Researcher: This site on a bacterial RidA family protein mixes charged side chains with nonpolar patches, across helices and loops. How can a binder cover the greasy parts while accommodating the charges?

The target is: MHRVIETGLKKPTAPHEWAIEAGGTLYSVHVPIRPDGTIENGDSTAQAEVSFSDLKATLEAAGYTIHDVVLVQIYLTSLEHKAAVDNVYRGFFQKPLPVRVCVAVSDLPTPGTIIEVVATAVARS

The starting 92-residue minibinder is: QNTYSDVLSAKSEKDVVGAIITIYGVEYEILSVKYDEDSEDEEDDGVKYTKMTARAEIKNLETGDVYLADFNVVIFEDGTIRLFYDGTREKL

Folding the sequences together gives this model.
């Protein structure tokens, strides 16, 4: 059985949830959308800041911390954004670091965005 | 300018005091900052940076209340600095 997490964002308009907890594992997706529903359309630094701040807020809403994150999947519209995204990332994550992938994709569904992040966190016991 | 993230980005350390950070949708002014002496120099992917913690007095711009708050800090080789909010200790 899984539990839908209230992340503080408006519900997605597409057929998914922002975050689900099941069996001590939290699964979440993050895009540069603010709690008021507006999209961060600035540069890759600004978009990464909103996306990872959303991850942090989502973890807290579920009773997790950034230290519980074990896997981060980062999807970019171009690897030219990776350096700016990594500079933000370095401030959000501490050692021991999660497993990570960062890849370029041809497009993302949220207009004007250059980043989407999927995270997996495991509750400590 | 991103008013919904818990992150402040500045060109250098001297630009931090007086800057505005948004924390959980609320704007605060940074009144003062004290950087922890313990820091770690890091390097990955050819990028050198220093990580440390800091404590700051922050003022809620709606209420005028002042709080002591913790931050994770990254300083890059070019002097660029980012503060990442890490919790509020107390109201002053």
């Amino acid at each position: 059985m899984h539990r839908v997490i209230e992340t503080g964002l408006k519900k997605p308009t597409a057929p998914h949830e922002w975050a689900i907890e099941a069996g001590g594992t939290l699964y979440s997706v993050h895009v540069p959308i603010r709690p008021d529903g507006t999209i961060e359309n600035g540069d890759s630094t600004a978009q990464a800041e909103v996306s990872f701040s959303d991850l942090k807020a989502t973890l807290e809403a579920a009773g997790y911390t950034i230290h519980d994150v074990v896997l981060v999947q980062i999807y970019l519209t171009s690897l030219e954004h990776k350096a700016a995204v990594d500079n933000v990332y370095r401030g959000f994550f501490q050692k021991p670091l999660p497993v990570r992938v960062c890849v370029a994709v041809s497009d993302l569904p949220t207009p004007g965005t250059i980043i989407e992040v999927v995270a997996t966190a495991v509750a400590r016991s | 300018q991103n008013t919904y993230s818990d992150v402040l980005s500045a060109k250098s350390e001297k630009d931090v005091v007086g800057a505005i950070i948004t924390i959980y949708g609320v704007e605060y002014e940074i009144l003062s900052v004290k950087y922890d002496e313990d820091s770690e120099d890091e390097e990955d992917d050819g990028v050198k940076y220093t990580k440390m913690t800091a404590r700051a007095e922050i003022k809620n711009l709606e209420t005028g209340d002042v709080y002591l708050a913790d931050f994770n800090v990254v300083i890059f080789e070019d002097g660029t600095i980012r503060l990442f909010y890490d919790g509020t200790r107390e109201k002053l």

Modeller: The structures and binding outcomes here are all computed, not measured. I mark the target's residues as such; the others are the binder's.

Researcher: What does the loop mutation D45Q do?

Modeller: It is predicted to bind much worse than the start. Asp45 forms a salt bridge with target Lys82, though it lies near target Asp86. The variant cannot be placed reliably, but the bridge probably outweighs that repulsion.

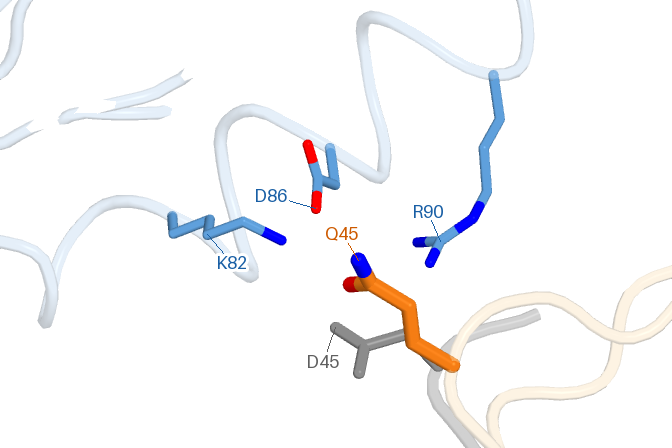
D45Q overlaid on the earlier pose, with the old side chain gray, the new orange, and target Lys82, Asp86 and Arg90 blue. Only one of the repeated predictions is pictured each time, with dashes for its possible hydrogen bonds; the text follows the consensus of the predictions, so the two can differ.

Researcher: And D44S with V47I?

Modeller: Predicted binding is far worse, with no dependable pose. Asp44 pairs with target Arg90, and Val47 rests against that arginine. Either lost charge or added bulk could be responsible.

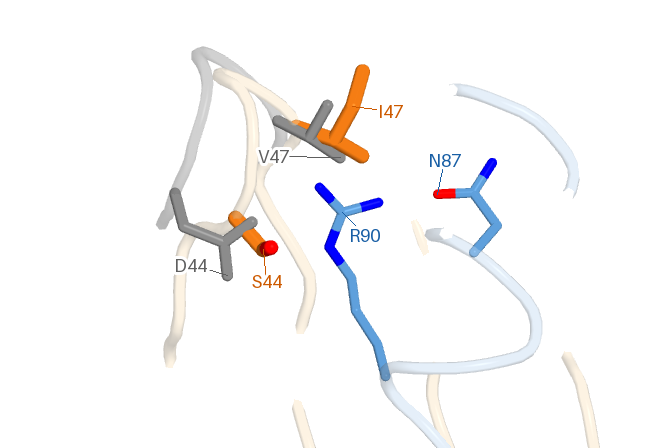
D44S and V47I on the earlier pose, beside target Asn87 and Arg90.

Researcher: What about V47Q, Y49Q and F84Y?

Modeller: This design is expected to bind much worse, and its placement is uncertain. Val47 and Tyr49 lie against target Arg90, while Phe84 covers target Val88, Gly91 and Phe92. More polar groups may suit that packing poorly.

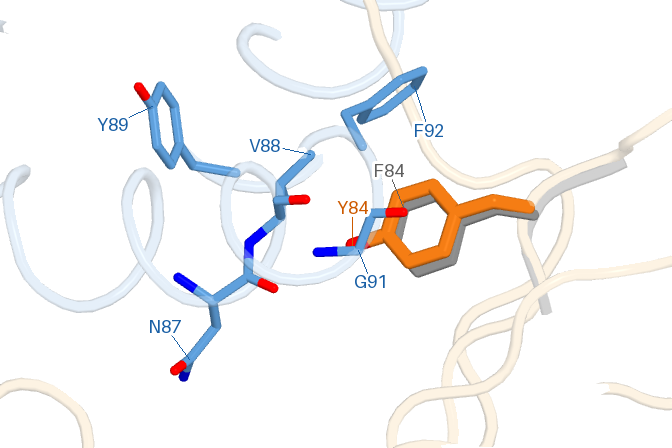
F84Y on the earlier pose, near target Val88, Gly91 and Phe92.

Researcher: V47D and Y85E together?

Modeller: They are predicted to bind worse. They replace the valine against target Arg90 and the tyrosine whose backbone hydrogen-bonds to target Lys56. Acids might seem suited to those basic neighbours, but no reliable pose supports such pairing.

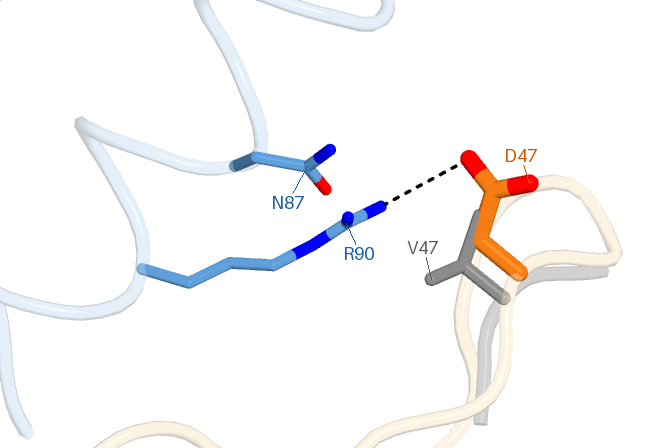
V47D beside target Asn87 and Arg90.

Researcher: How do D6F, L68I and Y85S fare?

Modeller: Modelled binding is much worse. Asp6 and Tyr85 use their backbones to bond with target Ser53 and Lys56 respectively, and Leu68 has no lasting target contact. With the new pose unresolved, the contacts don't explain the loss.

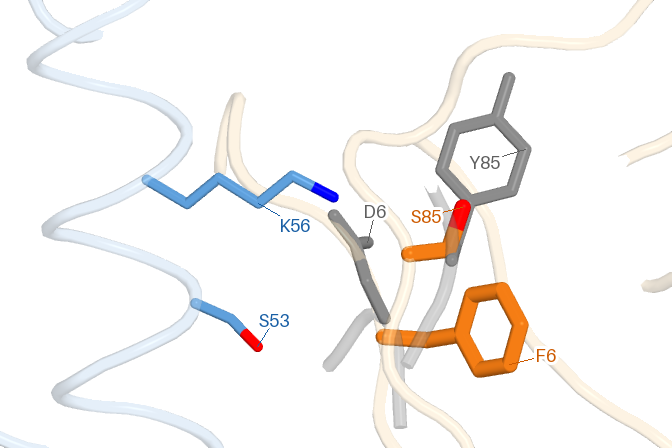
D6F and Y85S on the earlier pose, near target Ser53 and Lys56.

Researcher: What follows from F76R and F84R?

Modeller: Far worse predicted binding, without a trustworthy pose. Phe76 lies on target Asn87, and Phe84 on the patch around target Phe92. Burying charges in place of these rings is probably costly.

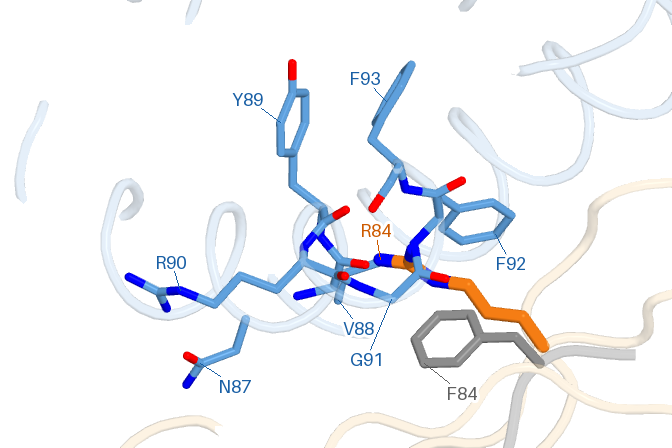
F84R on the earlier pose, facing target Val88, Gly91 and Phe92.

Researcher: And Y4W, E42D and F76Y?

Modeller: Predicted binding is about the same, so the start remains the current lead. Trp4 keeps the packing against target Arg34 and Pro35, and Asp42 keeps the bridge to target Lys95. Tyr76 adds hydrogen bonds to target Asn87 and Arg90, and Asp6 gains a bridge to target Lys56. These polar contacts may only repay the cost of displacing water.

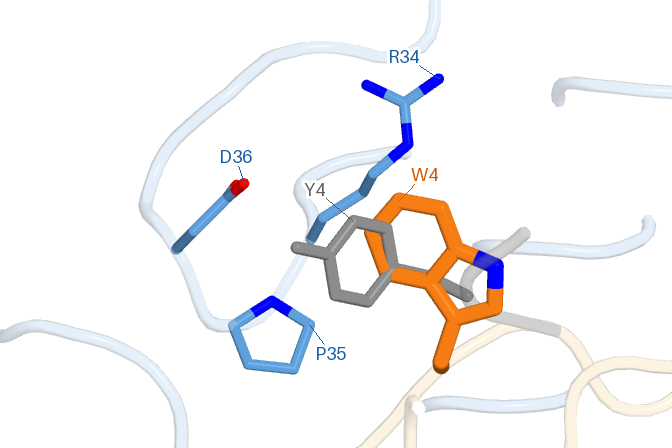
Y4W beside target Arg34 and Pro35.

Researcher: What about D6F with K14D?

Modeller: This design is predicted to bind better and becomes the current lead. Phe6 keeps the loop's backbone bond to target Ser53 and adds packing across target Ser53, Lys56 and Ala57. Tyr4 also reaches target Ser53, while Tyr85 loses its backbone bond. Position 14 has no stable target contact either way, so the ring is the likelier cause, though it isn't isolated.

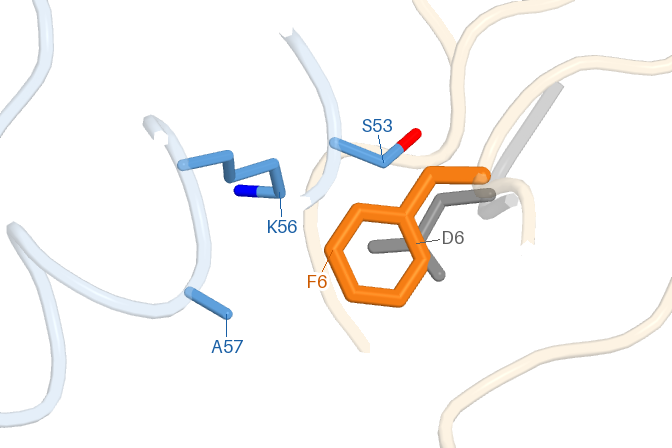
D6F with target Ser53, Lys56 and Ala57.

Researcher: What does R82M do alone?

Modeller: It is predicted to bind better, and joins the current lead. Arg82 by now only grazes the target, whereas methionine on this strand settles against target Asn87 and Val88. A flexible, uncharged chain plausibly fits the nonpolar patch's edge better.

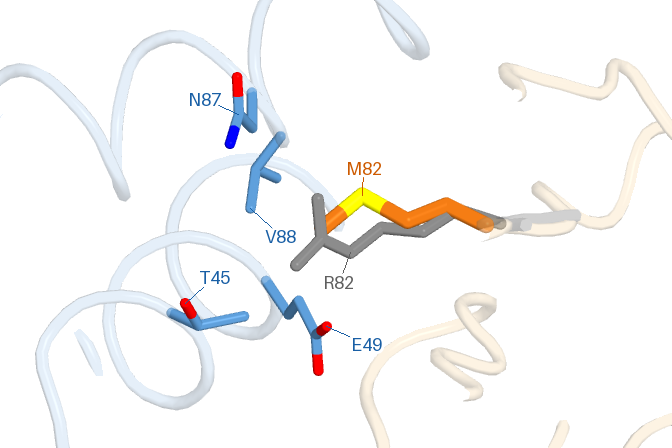
R82M among target Thr45, Glu49, Asn87 and Val88.

Researcher: And S5L, V47S and F84Y?

Modeller: Computed binding is much worse, with no clear placement. Ser5 only brushes the target, but Val47 and Phe84 both provide packing. Serine may cover target Arg90 poorly, or the tyrosine hydroxyl may be unwelcome near target Phe92.

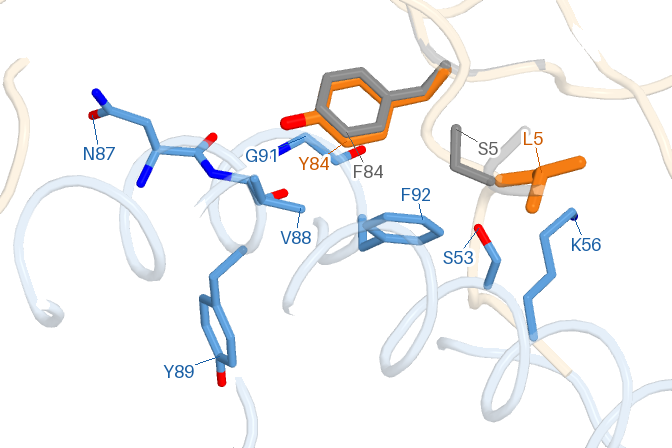
F84Y and S5L on the earlier pose, with target Ser53, Val88 and Phe92.

Researcher: S5T with V74A?

Modeller: The pair is predicted to bind far worse, and its pose is uncertain. Ser5 skims target Glu49 and Ser53, and Val74 skims target Arg90 and Gly91. Such light contacts don't account for the drop.

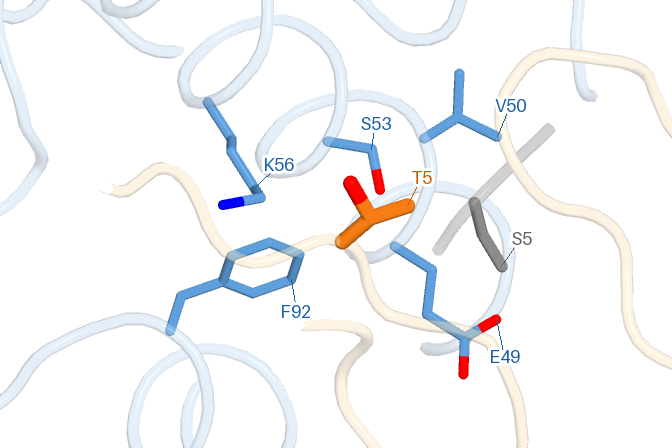
S5T on the earlier pose, near target Glu49 and Ser53.

Researcher: How about I20T, F84V and D86T?

Modeller: This design is expected to bind better, and all three mutations enter the current lead. Val84 still covers target Gly91 and Phe92 but gives up target Val88, which Met82 contacts. Thr86 newly grazes target Lys56 and Glu60, while position 20 stays off the interface. Tyr85 now leans on target Lys56, and Ser9 loses its hydrogen bond to target Glu49. Removing an acid near target Glu60 may help, as may the smaller side chain at 84, but the effects can't be separated.

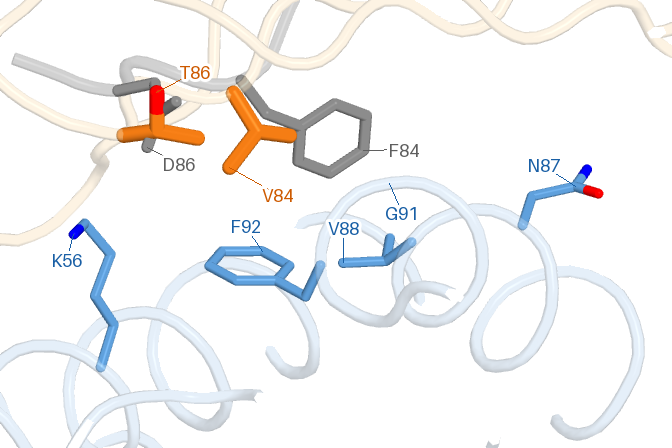
F84V and D86T with target Lys56, Gly91 and Phe92.

Researcher: What comes of E42Q, Y49Q and V84H?

Modeller: Much worse predicted binding, and no settled pose. The mutations remove the charge paired with target Lys95 and the ring against target Arg90, and put a polar group by target Phe92. Each could contribute.

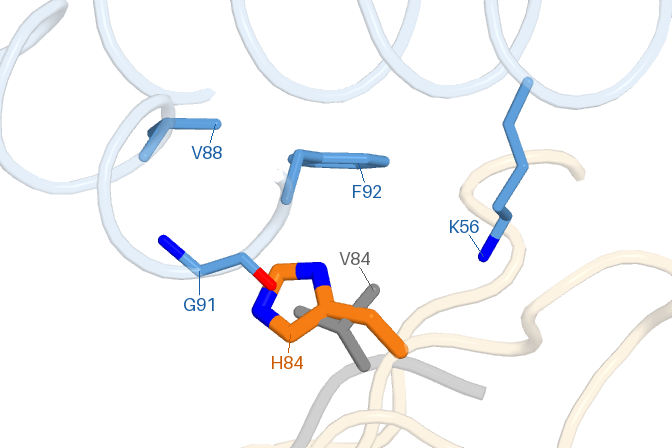
V84H near target Val88, Gly91 and Phe92.

Researcher: And E42G, K51R and V84F?

Modeller: That design is modelled to bind far worse. Gly42 loses the bridge to target Lys95. Arg51 keeps lysine's bonds to the backbone of target Arg90 and Phe93, but rests against target Gln94 without the hydrogen bond. Phe84 regains target Val88, yet the Phe6 backbone bond and Tyr85 packing disappear. The lost bridge is one plausible cause among several.

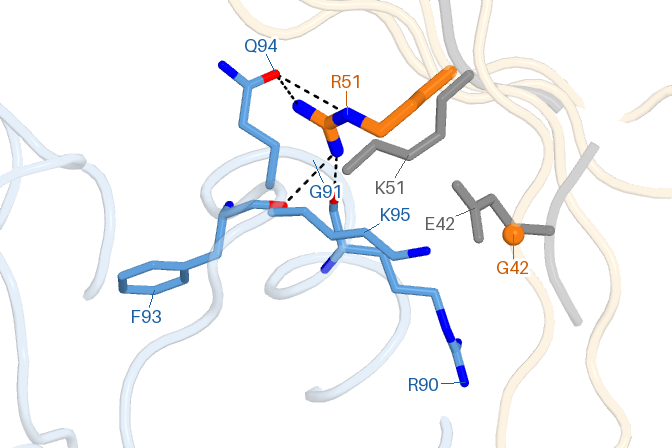
K51R and E42G with target Arg90, Phe93, Gln94 and Lys95.

Researcher: What about V7W and Y49W?

Modeller: They are predicted to bind much worse. Trp7 keeps target Glu49 and Phe92 and adds target Val88, while Trp49 stays on target Arg90. Despite some new packing elsewhere, the bridge to target Lys95, the bond to target Gln94 and the contact with target Arg34 vanish. Bulky rings on these strands may shift the binder.

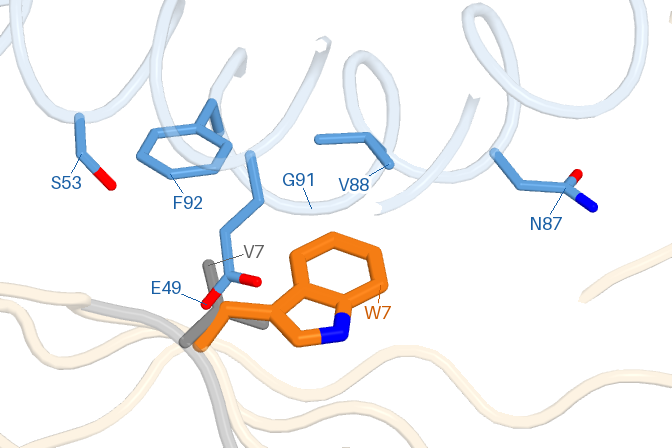
V7W beside target Glu49, Val88 and Phe92.

Researcher: Y4M by itself?

Modeller: Predicted binding is worse. Tyr4 spans target Arg34, Pro35 and Val50, whereas methionine holds only the proline. A broad ring seems to cover this surface better.

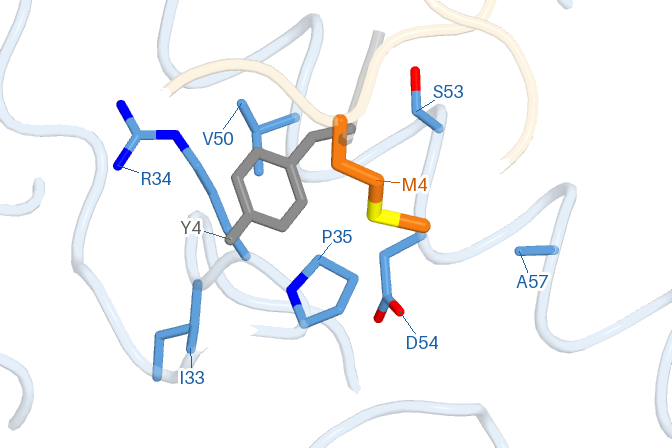
Y4M near target Arg34, Pro35 and Val50.

Researcher: And K51V?

Modeller: Predicted binding is essentially unchanged, so the current lead keeps Lys51. Valine gives up the hydrogen bonds to target Arg90, Phe93 and Gln94, and simply sits against that glutamine. New contacts may compensate: Asn72 bonds to the backbone of target Gly91, the Val73 backbone bonds to target Gln94, and Tyr24 meets target Ala57.

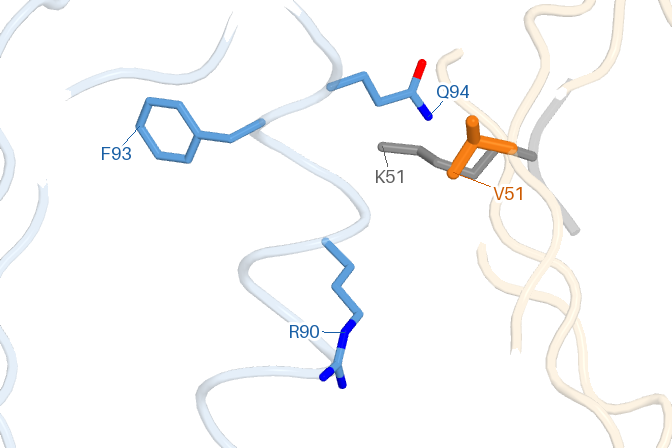
K51V with target Arg90, Phe93 and Gln94.

Researcher: How do F6D, Y49W and M82Q fare?

Modeller: They are expected to bind far worse. Asp6 trades ring packing for a bridge to target Lys56, and Gln82 trades contact with target Val88 for a bond to the backbone of target Asn87. Trp49 stays on target Arg90, but the Glu42 bridge goes. The new polar contacts apparently don't cover the losses.

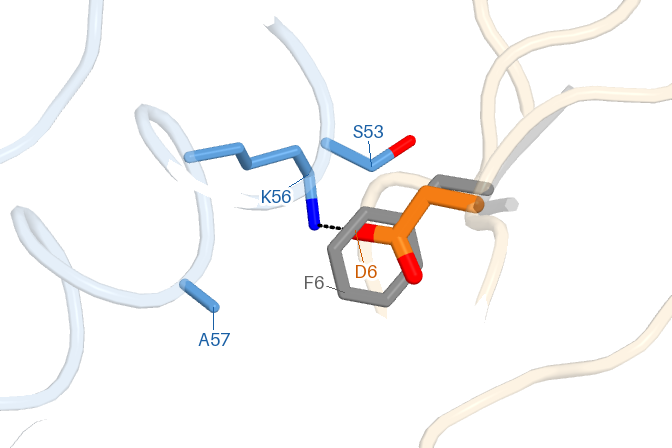
F6D beside target Ser53, Lys56 and Ala57.

Researcher: And Y4W, S5W and V47W?

Modeller: This design is predicted to bind worse. Trp4 retains only target Pro35, and Trp5 takes over the backbone bond to target Ser53 from Phe6. Trp47 adds target Ala83, and contacts around target Arg90 increase. Rearranging the binder's loop may cost more than those gains return.

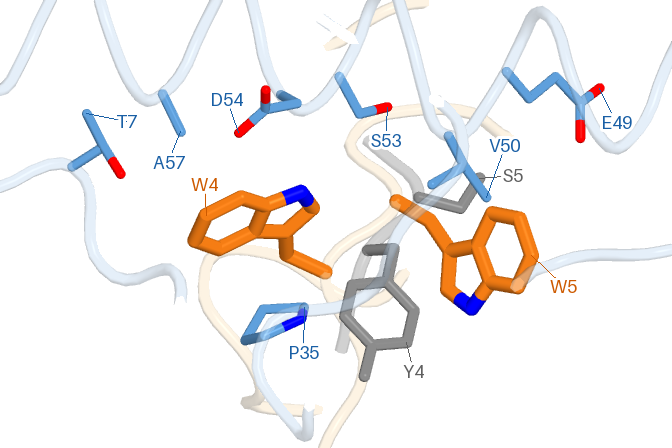
Y4W and S5W near target Pro35, Val50 and Ser53.

Researcher: Which design is best overall?

Modeller: The one carrying D6F, K14D, I20T, R82M, F84V and D86T, which is predicted to bind far better than the start, with a confidently modelled interface.

Its sequence is: QNTYSFVLSAKSEDDVVGATITIYGVEYEILSVKYDEDSEDEEDDGVKYTKMTARAEIKNLETGDVYLADFNVVIFEDGTIMLVYTGTREKL

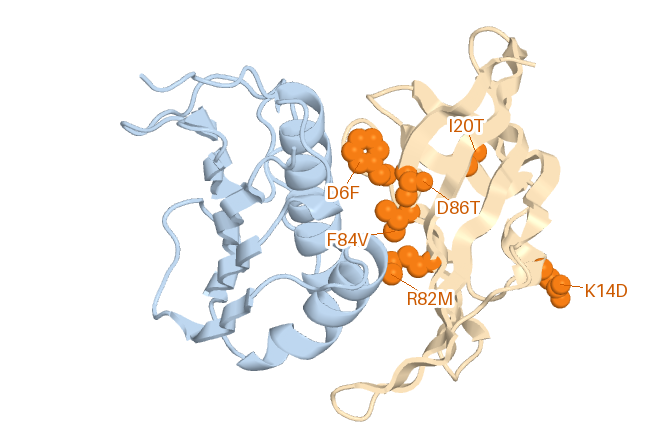
The final complex, with the target pale blue, the binder pale orange and side chains that differ from the start as orange spheres.

Researcher: So what does this target want from a binder?

Modeller: The predictions favor nonpolar packing bordered by salt bridges. That means aromatic loop residues, with Tyr4 over target Arg34, Pro35 and Val50, and Phe6 over target Ser53, Lys56 and Ala57. Moderately sized Val7, Met82 and Val84 cover the patch at target Val88, Gly91 and Phe92. Val47 and Tyr49 lie against target Arg90, and Phe76 against target Asn87. Acids at 42, 44 and 45 pair with target Lys95, Arg90 and Lys82 respectively, though only Asp45 is tested alone. Position 51 accepts lysine or valine.

The predictions argue against neutralizing those acids, putting polar groups at 47 or 84, or placing tryptophans at 7 and 49. Most of those warnings come from combined mutations, so they are less certain for any single position.